# Tuning a minibinder against a Chitinophagaceae YdeI/OmpD-associated family protein

The binder covers a mixed surface on this YdeI/OmpD-associated family protein: loops bearing exposed aromatics and methionines, neighboring strands, two partly charged helical patches and the C-terminal tail.

Target: MEKPIFNKKVKLEKFDGKGGWTFARLKGIKVPRSKGFGWMKVKGSIDGYVFPTYSLMPMKDGEMFFAVKKEIRKQIKREAGDTVHITLYINTDPVEVPVEFLECLRDEPIAHKNFFAFSDAVQKQYIDWISDAKKEETRISRMASAVEKIAQNKLLT

Starting binder, 92 residues: GLMEKIFDALMSVIHAYARSDKNYIILSDEQKAKFLSALEQMAKIDPKYQPLYDFVKGKLEKGKPLTAYDIDILKDYFIDFMDEYGDLDDNQ

Structure prediction before any mutation:
Amino acid sequence: MEKPIFNKKVKLEKFDGKGGWTFARLKGIKVPRSKGFGWMKVKGSIDGYVFPTYSLMPMKDGEMFFAVKKEIRKQIKREAGDTVHITLYINTDPVEVPVEFLECLRDEPIAHKNFFAFSDAVQKQYIDWISDAKKEETRISRMASAVEKIAQNKLLT
Amino acid sequence: GLMEKIFDALMSVIHAYARSDKNYIILSDEQKAKFLSALEQMAKIDPKYQPLYDFVKGKLEKGKPLTAYDIDILKDYFIDFMDEYGDLDDNQ
Repeated sequence: MEKPIFNKKVKLEKFDGKGGWTFARLKGIKVPRSKGFGWMKVKGSIDGYVFPTYSLMPMKDGEMFFAVKKEIRKQIKREAGDTVHITLYINTDPVEVPVEFLECLRDEPIAHKNFFAFSDAVQKQYIDWISDAKKEETRISRMASAVEKIAQNKLLT
Repeated sequence: GLMEKIFDALMSVIHAYARSDKNYIILSDEQKAKFLSALEQMAKIDPKYQPLYDFVKGKLEKGKPLTAYDIDILKDYFIDFMDEYGDLDDNQ
């Protein structure tokens, strides 16, 4: 079982009492040293709302913030001033490409090359778009369309 | 220098989104120009960033907002770019 890098109750704060942003201050989170400017991908939960990926960036010297958007607050039924339980893990998981889609990409070498040169977020966007189809025929059509766009080195619009 | 300008432009957009309670952000004309210039410079440094520039340019020229998906894409490319080129002192 993985060990979390953050597993604490945090009181939600609102910046300046106005504007739109509600956040959790992640005091004591350990950030592994890395090249670049020290941000990292995490996964975890906030009061049972599970997210598979989130990119944490340093906002201050040694301090990180998690922006808790309105949609999340509605789902967990929490607001600024409330306490939430946040559990975070380092996310080093590769993007999992469905076997059928990987086979489609391998049949078009330019698309295969371009797809794996795209960022994880773009790869996931294509995969999610294909998987969200309700009917098998639509899913197959989306795979064909994805391969064509990817071969043209285009992001999904 | 160039890397600092690119960093500031990208972080400005990411921070503005983070500080918004909405799942999107609409950039001003000044913000659009600064941001597109930064993405264009990234693509000049390495062509693998050309699809990102083209994608964002297309959206912003049509007056469209940057969505949560767009911000996730930007974060991934920014991490990759800074990891590869963040130590450059001179323009390429």

Every structure and binding effect here is computed, not measured. Mutations are always in the binder, and each variant is compared with the baseline, the best design so far.

## 1. Y69K, K75M, F78L

With Y69K, K75M and F78L in helix 4, predicted affinity is about the same. K69 still touches target Q125 but lacks the tyrosine's hydrogen bond to D128. M75 trades target W39 for M40, and L78 loses W39. Gains and losses may cancel; the baseline stays.

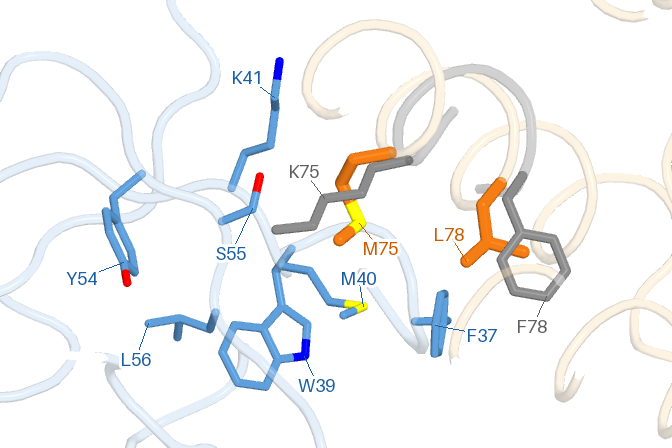
K75M and F78L near target W39, M40 and S55, with old side chains gray, new ones orange and target residues blue. Here and below, any dashes link polar atoms that lie close in one sampled model; the text goes by what most predictions agree on, which may be fewer bonds.

## 2. Y69T, I73Y

As far as predicted binding goes, Y69T with I73Y is detrimental. No reliable pose emerges. Threonine is probably too short to reach target D128, while tyrosine may crowd the spot where I73 meets target A121, V122 and L155.

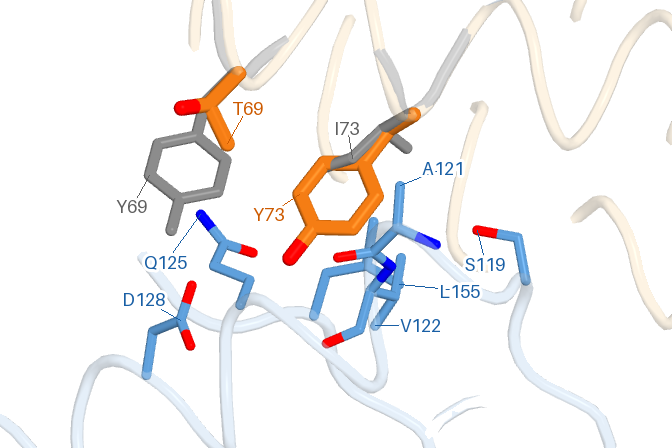
I73Y and Y69T laid onto the baseline pose, near target A121, V122 and D128.

## 3. M82F, D83Q

Let's talk about M82F and D83Q. They hurt predicted binding, and the placement becomes uncertain. Originally M82 rests on target F37 and D83 on K35, so a rigid ring or the lost negative charge might be responsible.

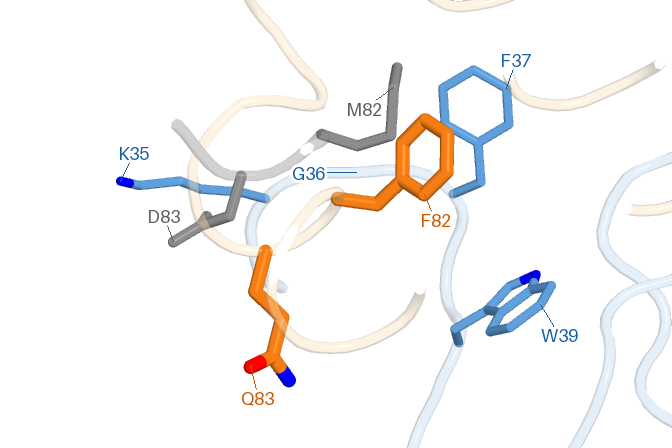
M82F and D83Q beside target K35 and F37.

## 4. I14F, F55Y, K75M

According to the model, I14F, F55Y and K75M together increase binding. F14 in helix 1 keeps target M57, and Y55 in helix 3 keeps L155 and T157. M75 lies against target M40, K41 and S55, where removing a positive charge near K41 plausibly helps. No mutation can be credited alone, and all three enter the baseline.

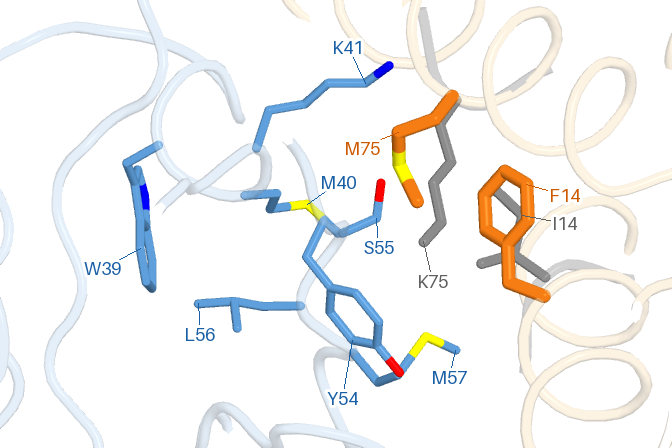
K75M and I14F near target M40, K41, S55 and M57.

## 5. D72R, I79S

After D72R and I79S, predicted binding deteriorates. Arginine replaces an acid near target K41, a likely electrostatic penalty. S79 touches target W39 instead of F37 but offers little hydrophobic surface, and binder F14 loses target M57.

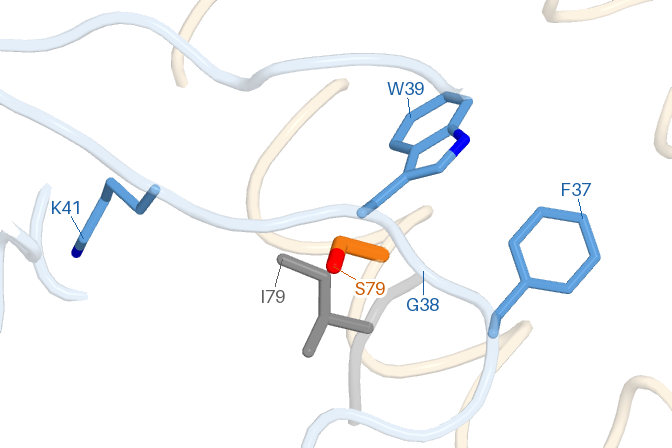
I79S beside target F37 and W39.

## 6. I73L, Y77F

Next come I73L and Y77F. Predicted affinity: much worse, with no dependable pose. Both look conservative, but I73's branching may matter against target A121 and V122, as may the hydroxyl of Y77, which sits on target S119.

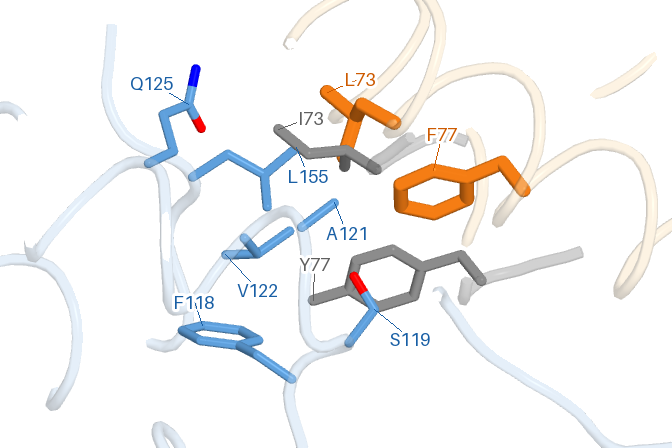
I73L and Y77F near target S119, A121 and V122.

## 7. Y55E, Y69L

For modelled binding, Y55E with Y69L is unfavorable. E55 keeps target L155 but loses T157, while L69 only grazes Q125 and cannot hydrogen-bond to D128. New polar contacts to target K41 and S119 apparently don't make up for two missing rings.

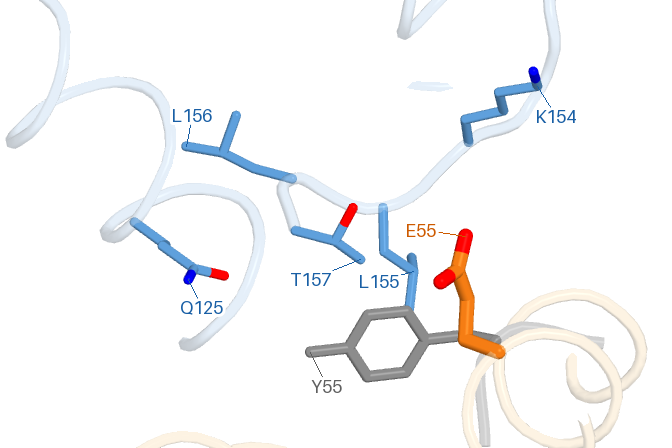
Y55E beside target L155 and T157.

## 8. Y69E, Y77L

Consider Y69E and Y77L. They badly hurt predicted binding and leave the pose unresolved. Glutamate would put a negative charge beside target D128, and leucine removes the ring that covers target S119.

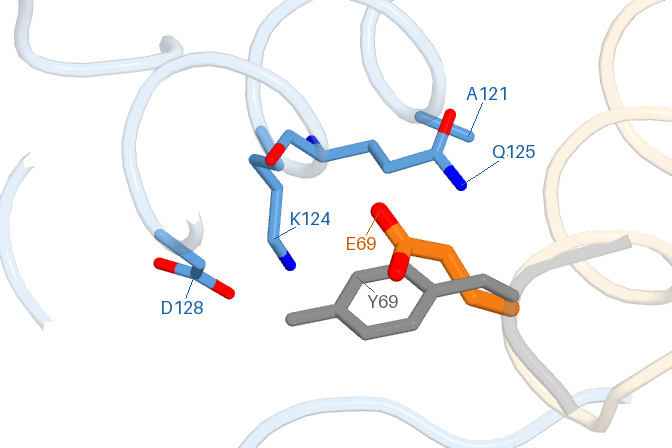
Y69E laid onto the baseline pose, near target Q125 and D128.

## 9. F7D, S20N

The model says F7D and S20N decrease binding. In the binder's loop, N20 preserves the backbone hydrogen bond to target K69. That makes helix 1 the likelier culprit, where a charged D7 hardly reaches target F37, the former partner of F7.

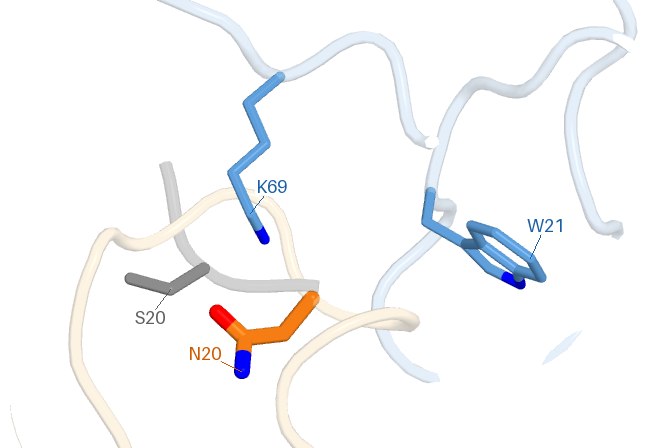
S20N near target W21 and K69.

## 10. D21F, D72E, I73V

With D21F, D72E and I73V, predicted binding deteriorates sharply, and no convincing pose remains. F21 removes an acid beside target K70, E72 lengthens one near K41, and V73 offers less bulk to A121 and V122. Any could contribute.

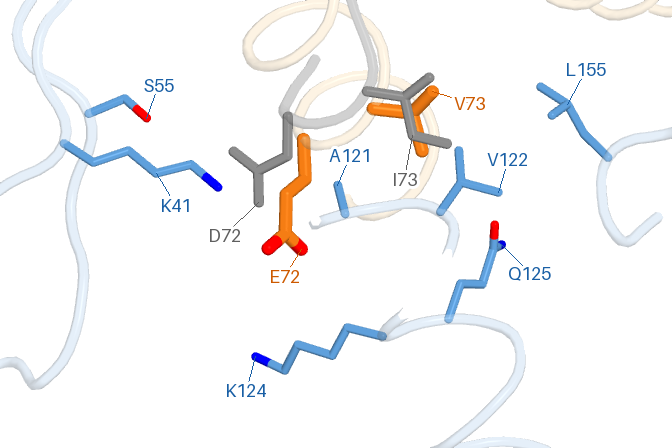
I73V and D72E near target K41, A121 and V122.

## 11. R19K, M75L

Now R19K and M75L. Predicted affinity: worse. K19 keeps arginine's contacts with target G19 and W21. L75, however, loses target M40 and K41 and only skims S55, L56 and P58, suggesting that branched leucine fits less well than flexible methionine.

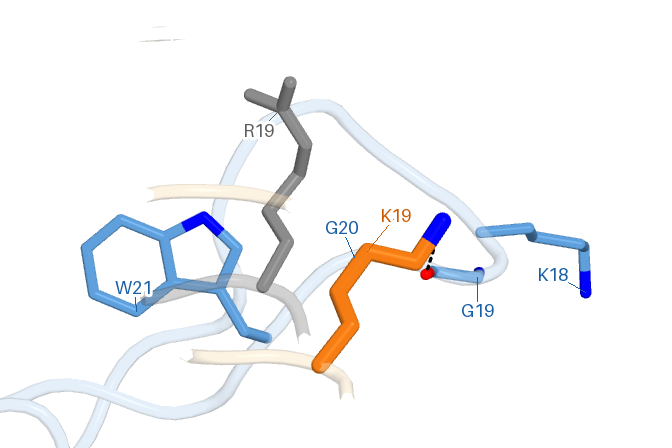
R19K beside target G19 and W21.

## 12. F7L, D21E

In terms of predicted binding, F7L with D21E is roughly neutral. L7 lets go of target F37, while the longer E21 forms a salt bridge with target R73, perhaps compensating. Neither is carried forward.

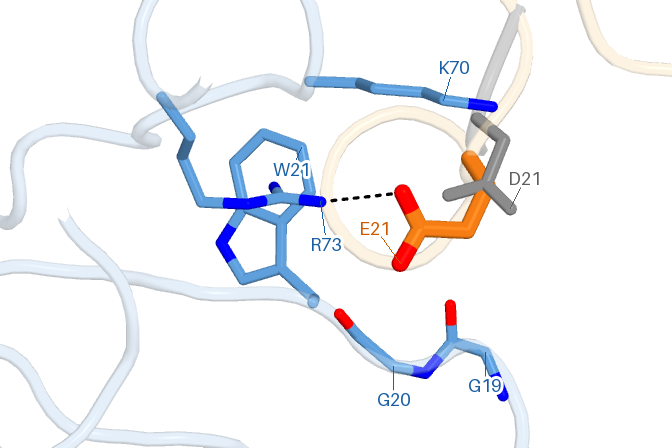
D21E near target K70 and R73.

## 13. M75T, Y77M

Take M75T and Y77M. They greatly hurt predicted binding, and the binder can't be placed reliably. Threonine probably cannot span target M40, K41 and S55. Replacing Y77 again accompanies a large drop, though it is never changed alone.

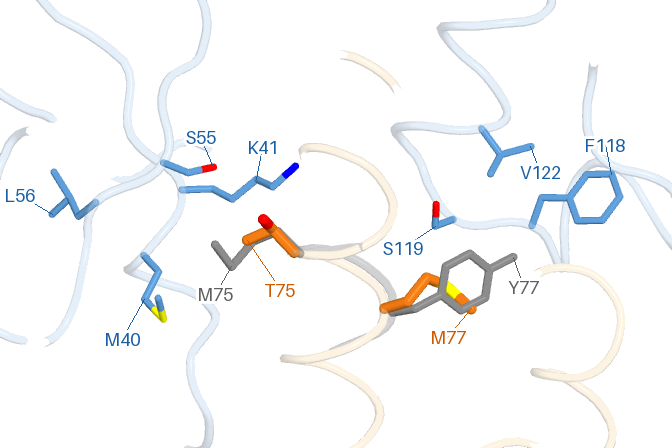
M75T and Y77M laid onto the baseline pose, near target K41, S55 and S119.

## 14. G58E, A68S

According to the model, G58E and A68S increase binding. The contacts explain little: E58 just brushes target T157, and S68 has no lasting partner. Replacing glycine may stabilize helix 3. Both join the baseline.

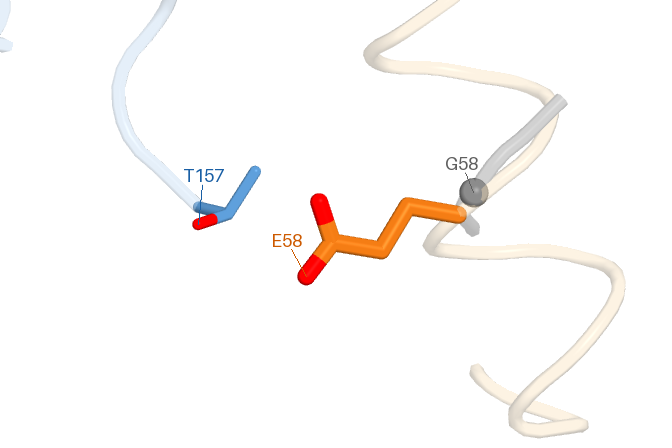
G58E beside target T157.

## 15. Y69L, M75L

Following Y69L and M75L, computed binding deteriorates. L69 keeps target Q125 but loses D128, and L75 exchanges packing on target S55 and M57 for glancing contacts. Both echo the weaknesses seen in variants 7 and 11.

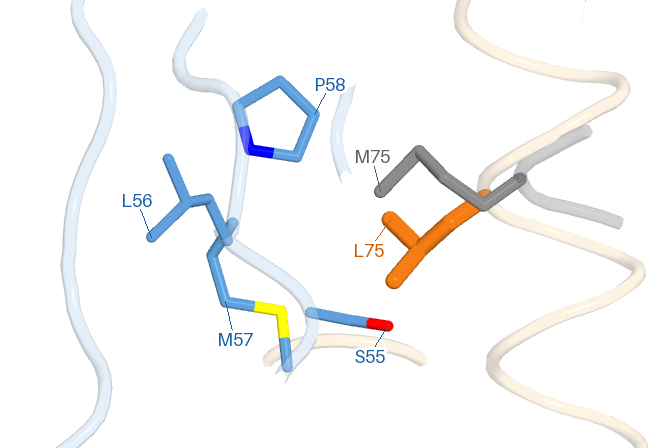
M75L near target S55, M57 and P58.

## 16. K22E, F78L

Here we have K22E and F78L. Predicted affinity: improved. E22 retains the backbone hydrogen bond to target K69 and adds a salt bridge to K70, so the charge reversal seems to suit this basic patch. L78 meets target W39, which F78 no longer held. F78L made no such contact in variant 1, so context appears to matter. Both enter the baseline.

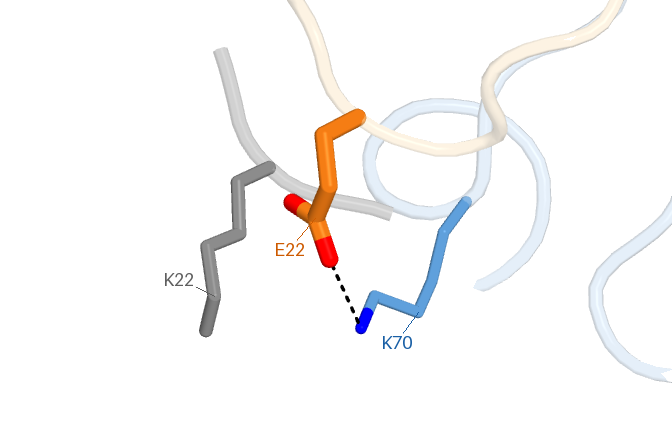
K22E beside target K70.

## 17. N23K, Y55W

For predicted binding, N23K with Y55W is strongly detrimental, even though K23 turns a hydrogen bond with target E71 into a salt bridge. W55 gains a hydrogen bond to the target's L156 backbone, but loses Y55's bond to Q125 and its packing on L156 and T157. The larger ring may fit the tail poorly.

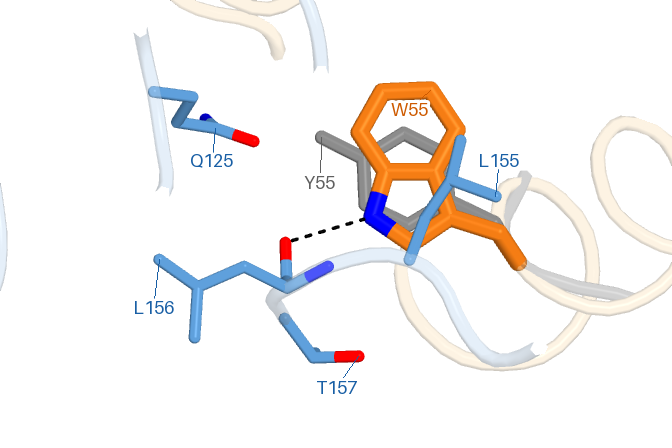
Y55W near target Q125, L155, L156 and T157.

## 18. D70T, I79A

Let's look at D70T and I79A. They hurt predicted binding severely. T70 loses a faint contact with target Q125, and A79 still touches W39 with a much smaller side chain. Binder Y55 and Y69 also lose their hydrogen bonds to target Q125 and D128, suggesting the damage spreads.

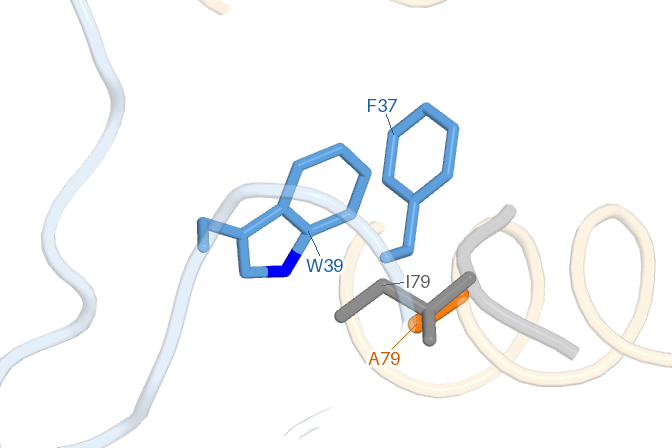
I79A beside target F37 and W39.

## What this target wants

The best design is variant 16, carrying I14F, K22E, F55Y, G58E, A68S, K75M and F78L. Its modelled interface is confident, and it is predicted to bind far better than the start.

Final binder: GLMEKIFDALMSVFHAYARSDENYIILSDEQKAKFLSALEQMAKIDPKYQPLYDYVKEKLEKGKPLTSYDIDILMDYLIDFMDEYGDLDDNQ

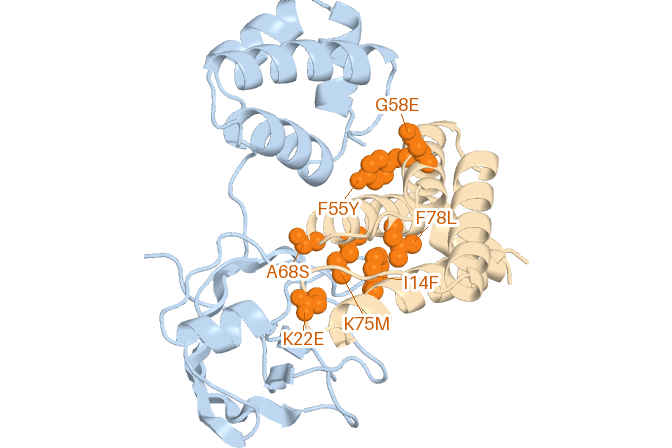
The final complex, with the target pale blue, the binder pale orange and side chains that differ from the start as orange spheres.

Because mutations come in groups, individual preferences are inferences. The predictions favor hydrophobic cover over target F37, W39 and M57, supplied by binder F7, M11, F14, M75, L78, I79 and M82. Methionine suits position 75 better than leucine or threonine, and position 79 seems to need bulk.

Against the target's 119–128 stretch, they favor keeping binder I73 and Y77, along with D76, which also pairs with target K41. Tyrosines at binder 55 and 69 combine packing with hydrogen bonds to target Q125 and D128, although lysine at 69 is tolerated in one combination. In the binder's loop, acids at 21 and 22 complement target R73 and K70, while backbone hydrogen bonds hold K69.

The models argue against an acid facing target D128, arginine at binder 72, glutamate or tryptophan at 55, and even conservative-looking swaps at 73 and 77.